Scientist: The target is the Activator of Hsp90 ATPase homologue 1/2-like C-terminal domain-containing protein from Flavihumibacter solisilvae. Where does our helical minibinder sit on it?

Target: MSRFMFAETTIIIHAERGRVWDILVSPDYIRSWDDLPKDFNESRLEMGTEIKWTIEPDKFTTLTVTAWEPEQYLQQSLYVSTWEKLPSPGDIAYHYILKDNGTTTLLSIRVGDFSLLSNGESFYEASVEFADRAAQKIKELAEA

Starting binder: DKEEIKEEMRKLLKEIRSFKSHSAFFYWFAEMLREEFERAPEKKASEEEYERLLKLIQKLLKMMEEREKRKQ

In silico complex, binder last:
């Protein structure tokens, strides 16, 4: 099956890439546009940082920084503990892509590819909601 | 009663999906628990297994409500 299923949004942010980048990778900001576990105590994200949410020892989710290009690209690979046949690491991920747009920044958030999951449509629908709301909140934080 | 537990879980999973979530993690937990609920008949889950799953769904909802309250 060669279908692609990505939730994606793109917005213009009236701030420079460095400001937007700080908002993407700083825990205090991330708690505003996403969330972090109570016990997460890293000062910043960096290559290899793992964010893990656990409800039971065998029921957890992780986001792991698997691509890191400061001020340009952040990839966080998603793992859900109940996935029986996992795609390769990075195949389902959150992508934050920054591009210069004059004195502004173009932010794209892409989440997927959910076509790799037999039940991917509900993940897709939830991720559309996340991407739209996260992008708007990141914009509000950057322009404040 | 197993059917009552199932109906309560369907209600709670729908309620969880209705949150205006700013957190990707809670959506993934919700999907994880929904998948376990949907597979439970195939695995011929006992009433006790359904009760355990119900408690996990309730825990997730409580976590989401507490986060939403902190944001206010």
């Amino acid at each position: 099956m060669s279908r692609f299923m990505f939730a994606e949004t793109t917005i213009i942010i009236h701030a420079e890439r460095g400001r937007v980048w700080d908002i993407l990778v700083s825990p205090d900001y991330i708690r505003s546009w996403d969330d972090l576990p109570k016990d997460f105590n890293e000062s910043r994200l960096e290559m290899g940082t793992e964010i893990k949410w656990t409800i039971e020892p065998d029921k957890f989710t992780t986001l792991t920084v698997t691509a890191w290009e400061p001020e340009q690209y952040l990839q966080q690979s998603l793992y859900v503990s109940t996935w029986e046949k996992l795609p390769s690491p990075g195949d389902i991920a959150y992508h934050y892509i920054l591009k210069d747009n004059g004195t502004t920044t173009l932010l794209s958030i892409r989440v997927g590819d959910f076509s790799l999951l037999s039940n991917g449509e509900s993940f897709y629908e939830a991720s559309v909601e996340f991407a739209d709301r996260a992008a708007q909140k990141i914009k509000e934080l950057a322009e404040a | 009663d197993k059917e009552e537990i199932k109906e309560e879980m369907r209600k709670l999973l729908k309620e969880i999906r209705s949150f205006k979530s700013h957190s990707a993690f809670f959506y993934w937990f919700a999907e994880m628990l929904r998948e376990e609920f949907e597979r439970a008949p195939e695995k011929k889950a006992s009433e006790e297994e359904y009760e355990r799953l119900l408690k996990l769904i309730q825990k997730l909802l409580k976590m989401m409500e507490e986060r939403e309250k902190r944001k206010q």

Colleague: Its second helix lies between the target's strands and a helix, against aromatic and aliphatic side chains bordered by charged loops. Its third helix runs along one edge. All structures and binding effects here are computed, and however plausible, none is measured.

Scientist: What happens when binder Trp28 goes to Ile?

Colleague: The tryptophan touches the target's Leu78, Val80, Tyr94, Phe114 and Phe123, and hydrogen-bonds to Tyr94. Predicted binding is stronger with isoleucine, so this design becomes the template for further mutations. Ile28 meets target Thr61, Leu78 and Phe123. A compact hydrophobic side chain may let the helix settle more comfortably than the broad indole does.

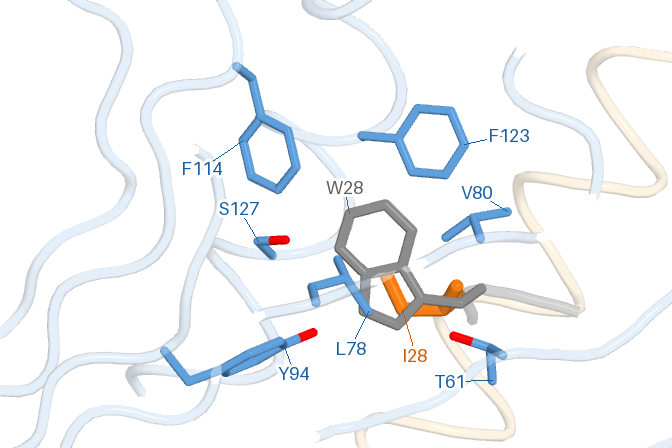
Trp28 to Ile near target Thr61, Leu78, Tyr94 and Phe123, with the old side chain gray, the new one orange and target residues blue. The close-ups each come from a single predicted structure, whose polar contacts are dashed; a bond that most other predictions lack is treated as absent in the text.

Scientist: And His22 to Ile with Ser23 to Ala, in the binder's loop?

Colleague: His22 rests against target Arg133, and Ser23 hydrogen-bonds to target Asp34. The pair is computed to be strongly unfavorable, and the template stays. The binder has no reliable placement, so there are no new contacts to explain the result or single out either mutation.

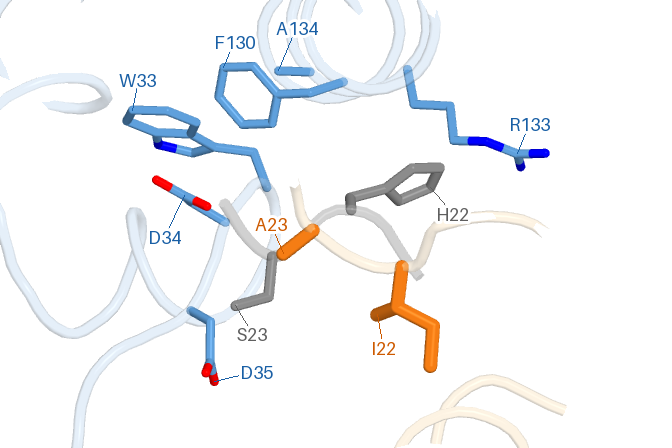
His22 to Ile and Ser23 to Ala, with target Asp34, Asp35 and Arg133.

Scientist: What about Phe25 to Pro and Lys71 to Gln?

Colleague: Phe25, early in the second helix, touches target Ile51, Trp53, Thr61 and Leu63. Lys71, ending the third, hydrogen-bonds to the backbone of target Ser32. Together the mutations are expected to enhance affinity, and both carry forward. Pro25 lies against target Asp35 and Trp53, while Gln71 bonds to the backbone of target Arg31. Proline often suits a helix's first turn, though either mutation could be responsible.

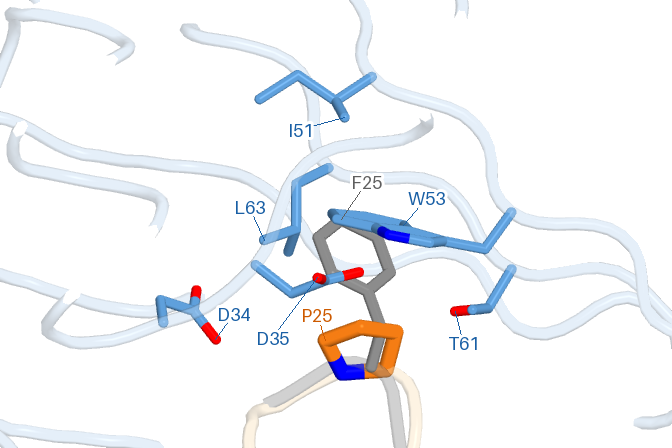
Phe25 to Pro, with target Asp35, Ile51, Trp53 and Leu63.

Scientist: Suppose Phe29 goes to Leu and Arg67 to Ala.

Colleague: Phe29 covers target Trp53, Thr54, Ile55, Phe60 and Thr61, and Arg67 hydrogen-bonds to the backbone of target Asp34. Predicted binding is essentially unchanged, so neither is adopted. Leu29 retains target Ile55, Phe60 and Thr61, while Ala67 only grazes target Asp35. Leucine seems to cover enough of the strand surface, unless the mutations offset each other.

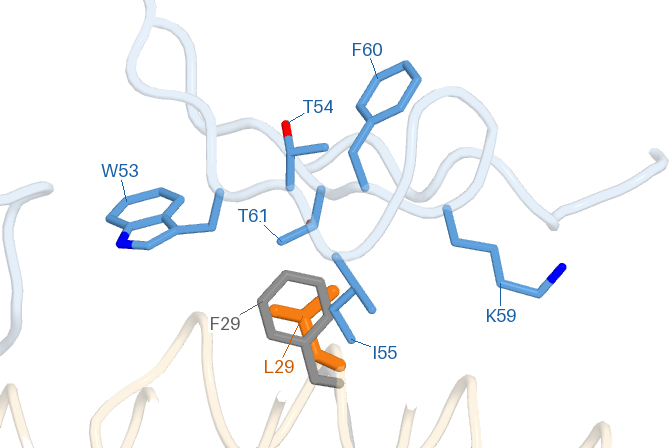
Phe29 to Leu, with target Trp53, Ile55, Phe60 and Thr61.

Scientist: How do Arg17 to Lys, Ser23 to Lys and Arg39 to Asn fare?

Colleague: Arg17 brushes target Glu125, Ser23 sits against target Asp34 and Asp35, and Arg39 forms a salt bridge with target Glu84. Predicted binding is much weaker, and we keep the template. Lys17 and Asn39 make no lasting contact. Lys23 pairs with target Asp34, but binder Ala24 loses its backbone hydrogen bond to that aspartate. The long lysine may displace the helix start, and losing the Arg39 bridge may also matter.

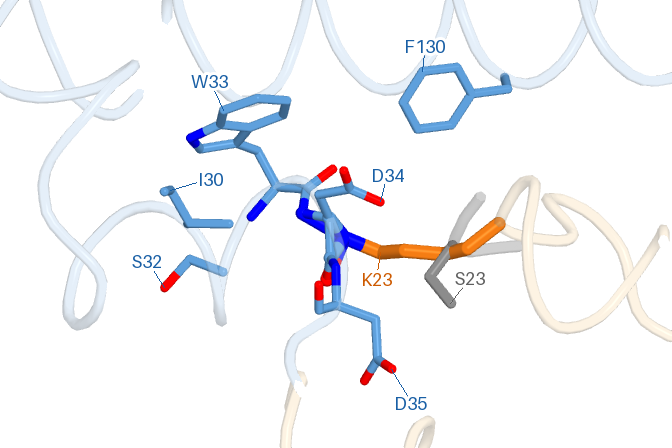
Ser23 to Lys, with target Trp33, Asp34, Asp35 and Phe130.

Scientist: Take Arg17 to Ser, Ala24 to Trp and Arg70 to Tyr.

Colleague: The arginines only skim target Glu125 and Asp35, respectively. Ala24 nestles against target Tyr94 and Phe130, with its backbone bonded to target Asp34. This combination is expected to reduce affinity sharply and is set aside. Ser17 and Tyr70 find no steady partner. Trp24 hydrogen-bonds to target Tyr94 and spreads over the target helix, but the Asp34 bond disappears and binder Tyr27 loses hold of Tyr94. Crowding is plausible, though tryptophan isn't tested alone.

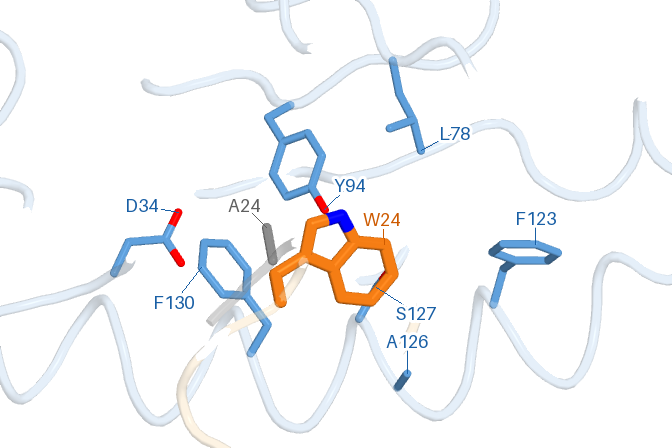
Ala24 to Trp, with target Asp34, Tyr94, Phe123 and Phe130.

Scientist: And Ser23 to Gly by itself?

Colleague: The serine adjoins target Asp34 and Asp35. Its replacement is computed to be neutral, leaving the template as it is. Gly23 makes only glancing contact with those aspartates and target Phe130, which suggests the serine side chain contributes little here.

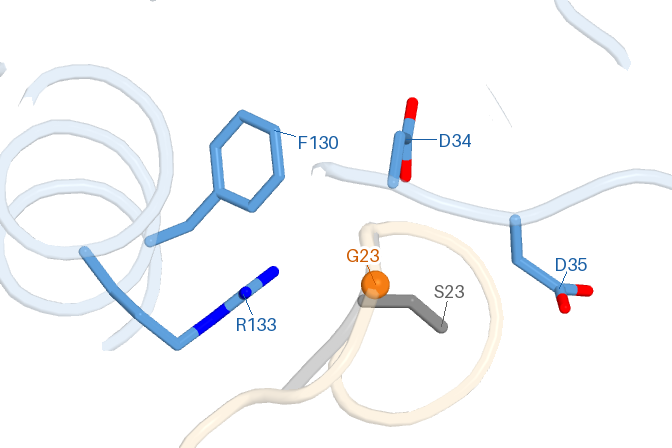
Ser23 to Gly, with target Asp34, Asp35 and Phe130.

Scientist: What of binder Lys20 to Gln, Met32 to Ala and Lys59 to Arg?

Colleague: Lys20 lies against the like-charged target Arg133, bonding to it through the backbone. Met32 touches target Lys59 and Thr82, and the binder's own Lys59 hydrogen-bonds to the backbone of target Ile55. The design is computed to be highly unfavorable and is dropped. Gln20 and Arg59 preserve those bonds, and Arg59 adds a salt bridge to target Glu56. Ala32, however, reaches only target Phe123, and binder Ile28 slips off target Thr61 and Val80. I suspect a gap left by methionine, though the mutations aren't separated.

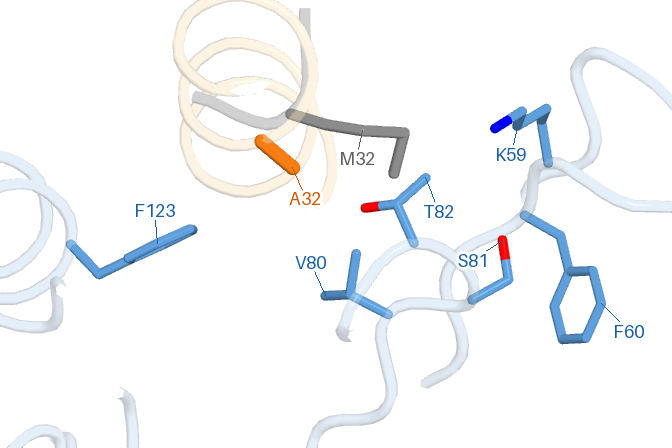
Met32 to Ala, with target Lys59, Val80, Thr82 and Phe123.

Scientist: Consider Ala24 to Ser, Phe29 to Leu and Leu56 to Glu on the binder.

Colleague: Ala24 still meets target Asp34, Tyr94 and Phe130, Phe29 covers the strands, and Leu56 lies against target Glu56 and Lys59. Predicted binding is stronger, making this the template. Ser24 keeps alanine's contacts and adds a side-chain hydrogen bond to target Asp34. Leu29 holds target Ile55, Phe60 and Thr61. Binder Glu56 forms a salt bridge with target Lys59, despite the nearby target Asp58. Leu29 was part of a neutral design earlier, so the polar additions are likelier contributors, though neither is isolated.

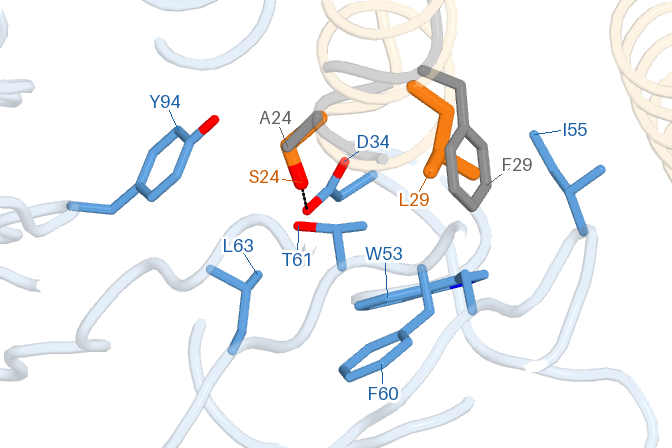
Phe29 to Leu and Ala24 to Ser, with target Asp34, Ile55, Phe60 and Tyr94.

Scientist: Does binder Lys59 to His matter?

Colleague: The lysine touches target Ile55, bonds to its backbone and forms a salt bridge with target Glu56. Histidine is expected to leave affinity about the same and isn't retained. It keeps both interactions with Ile55 and hydrogen-bonds to target Glu56, so a polar donor may be sufficient.

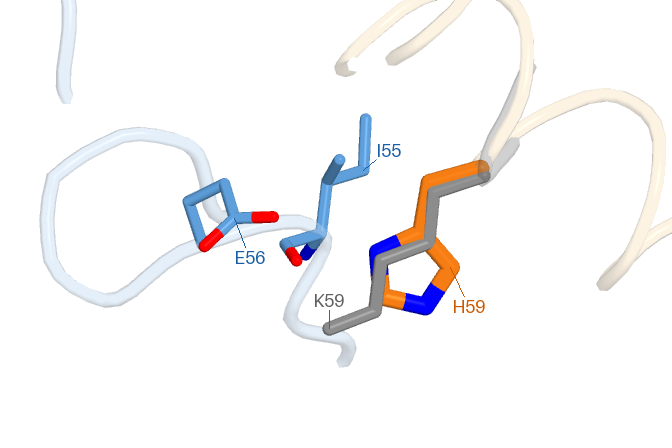
Binder Lys59 to His, with target Ile55 and Glu56.

Scientist: How about Tyr27 to Ile?

Colleague: Tyr27 hydrogen-bonds to target Tyr94 and Ser127 and leans on target Ala126 and Phe130. Predicted binding hardly moves, and tyrosine stays. Ile27 keeps only the Ala126 and Phe130 contacts. Perhaps the hydrogen bonds do little more than repay the cost of taking those groups out of water.

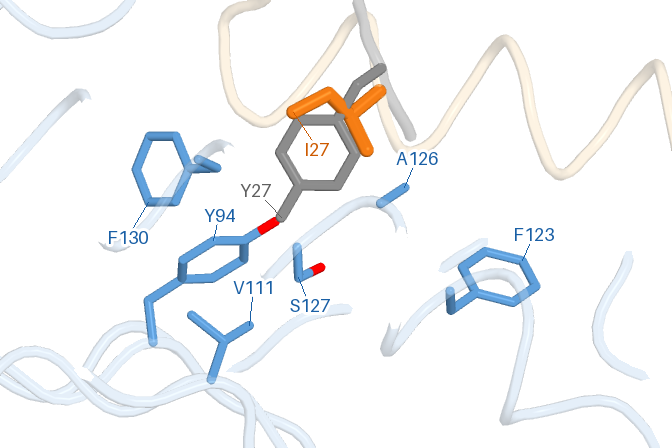
Tyr27 to Ile, with target Tyr94, Ala126, Ser127 and Phe130.

Scientist: And His22 to Val with Glu36 to Asp?

Colleague: His22 hydrogen-bonds to target Glu129 and Arg133, while Glu36 makes a salt bridge with target Lys59. These mutations are computed to be neutral and aren't kept. Val22 just brushes target Phe130, and the shorter Asp36 maintains the bridge. Histidine's bonds therefore look dispensable, which makes their loss a poor explanation for the Ile22 and Ala23 result.

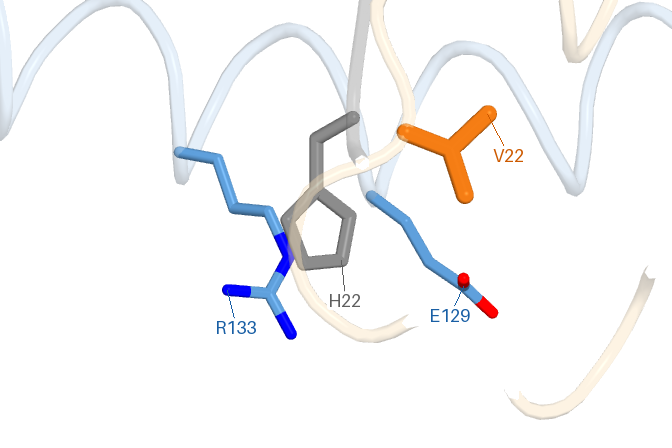
His22 to Val, with target Glu129 and Arg133.

Scientist: What if His22 to Val and Ser23 to Gly join Glu35 to Leu and Arg52 to Lys?

Colleague: His22 has those same bonds, Ser23 touches target Asp34, Glu35 lies against target Phe123, and Arg52 has no steady partner. The set is expected to enhance affinity and becomes the template. Val22 and Gly23 make only faint contact. Leu35 meets target Asn119 and Phe123, and Lys52 pairs with target Asp58, although it is near target Lys59 and binder Glu36 loses its salt bridge. Leucine should suit an aromatic neighbor better than a carboxylate does. Given the earlier neutral loop changes, Leu35 or Lys52 may account for the gain.

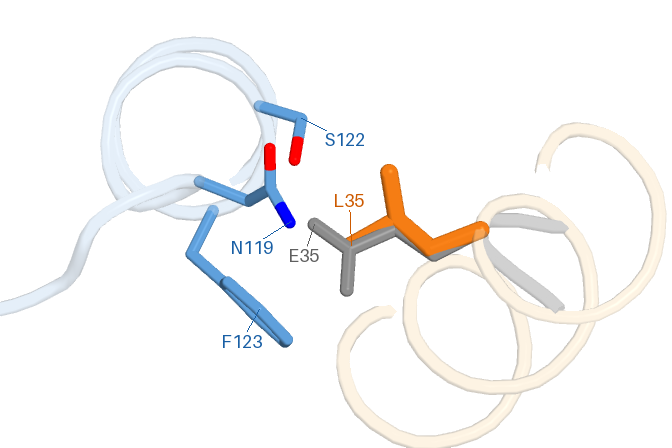
Glu35 to Leu, with target Asn119, Ser122 and Phe123.

Scientist: What does Arg34 to Thr do?

Colleague: Arg34, on the second helix, scarcely reaches target Ser122. No real change in affinity is expected, so the template stands. Thr34 has no lasting contact, consistent with a position at the fringe of the interface.

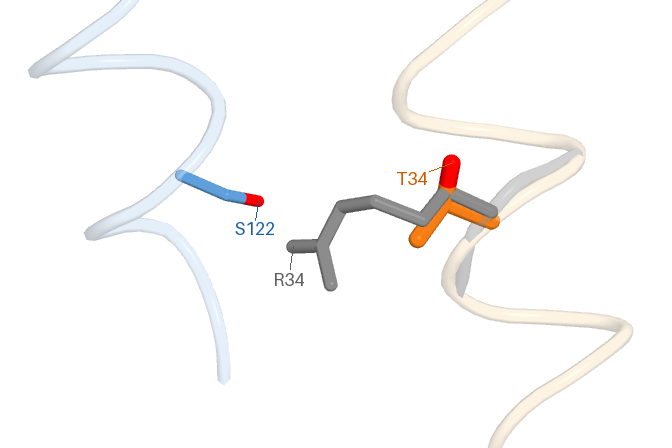
Arg34 to Thr, with target Ser122.

Scientist: And Tyr27 to Pro with Glu31 to Val?

Colleague: Tyr27 still engages target Tyr94, Ala126, Ser127 and Phe130. Glu31 hydrogen-bonds to target Ser122 and touches target Phe123. Predicted binding is about equal, and neither carries forward. Pro27 touches only target Ala126, while Val31 stays against Ser122 and Phe123 without the bond. Simple surface contact may suffice at both positions.

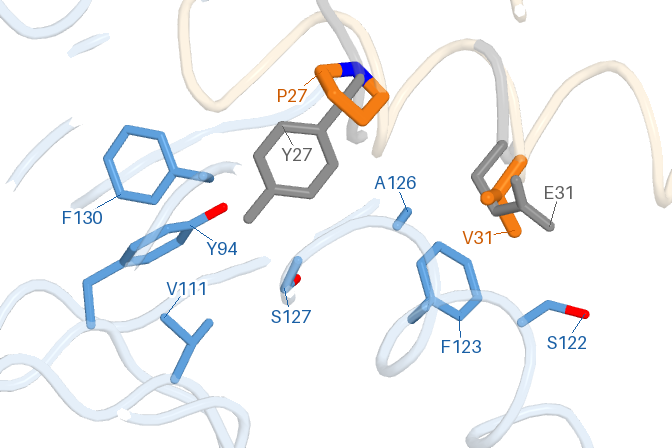
Tyr27 to Pro and Glu31 to Val, with target Ser122, Phe123, Ala126 and Phe130.

Scientist: What about Tyr27 to Pro alone?

Colleague: Starting from the same tyrosine contacts, it is computed to be neutral, and the template is unchanged. Pro27 again touches only target Ala126, and lying near the helix start may make it tolerable. Comparing these designs suggests that Val31 makes little difference too.

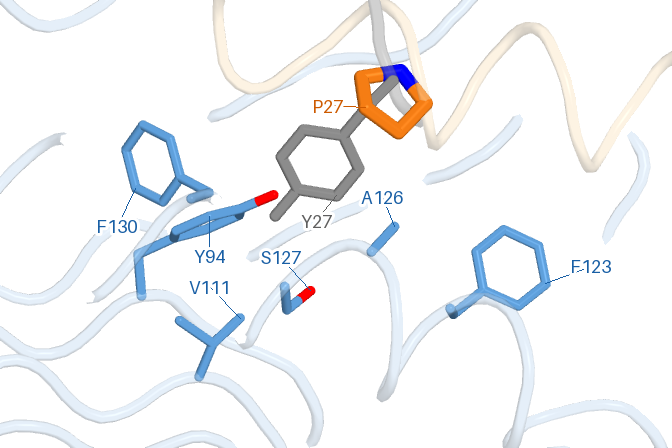
Tyr27 to Pro, with target Tyr94, Ala126, Ser127 and Phe130.

Scientist: How do Leu29 to Tyr and Leu60 to Met compare?

Colleague: Leu29 sits against target Ile55, Phe60 and Thr61, and Leu60, on the third helix, also touches Ile55. Predicted binding is far weaker, so the leucines remain. Met60 keeps its contact, but Tyr29 leaves target Phe60 and Thr61 for target Lys59, retaining Ile55. Binder Met32, Leu33 and Leu35 also lose contacts. Since phenylalanine fitted here earlier, tyrosine's hydroxyl may be the obstacle, though Met60 could contribute.

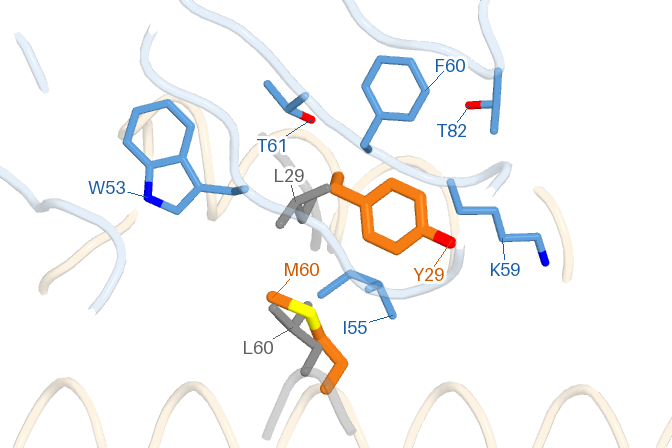
Leu29 to Tyr and Leu60 to Met, with target Ile55, Lys59, Phe60 and Thr61.

Scientist: Which design is best overall?

Colleague: The one that introduces Val22, Gly23, Leu35 and Lys52, and inherits Ser24, Pro25, Ile28, Leu29, Glu56 and Gln71. Its modelled interface is confident, and predicted binding is much stronger than at the start.

Final binder: DKEEIKEEMRKLLKEIRSFKSVGSPFYILAEMLRLEFERAPEKKASEEEYEKLLKEIQKLLKMMEEREKRQQ

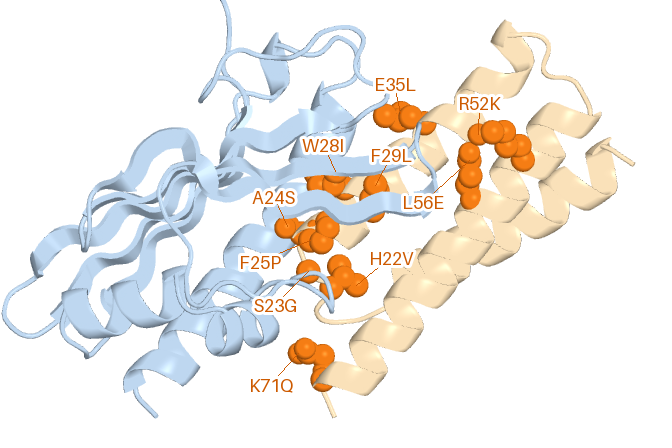
The final complex, with the target pale blue, the binder pale orange and side chains that differ from the start as orange spheres.

Scientist: So what does this target want from a binder?

Colleague: The predictions favor a second helix with medium-sized hydrophobic side chains: Ile28 against target Leu78 and Phe123, Leu29 against target Ile55 and Phe60, Met32 against target Val80 and Thr82, and Leu35 beside target Phe123. At its start, they favor small Ser24 bonding to target Asp34, and Pro25 against target Trp53. On the third helix, they favor complementary charges, with binder Lys52 facing target Asp58 and binder Glu56 facing target Lys59. Of these choices, only Ile28 shows a gain in isolation.

Binder positions 27, 31 and 34 look permissive, and position 59 accepts histidine. The predictions caution against designs with a long or bulky side chain at binder position 23 or 24, tyrosine at 29, alanine at 32, or Ile22 paired with Ala23, though each warning comes from combined mutations. Extra contacts seem worthwhile only when the helix stays seated and keeps its backbone bond to target Asp34.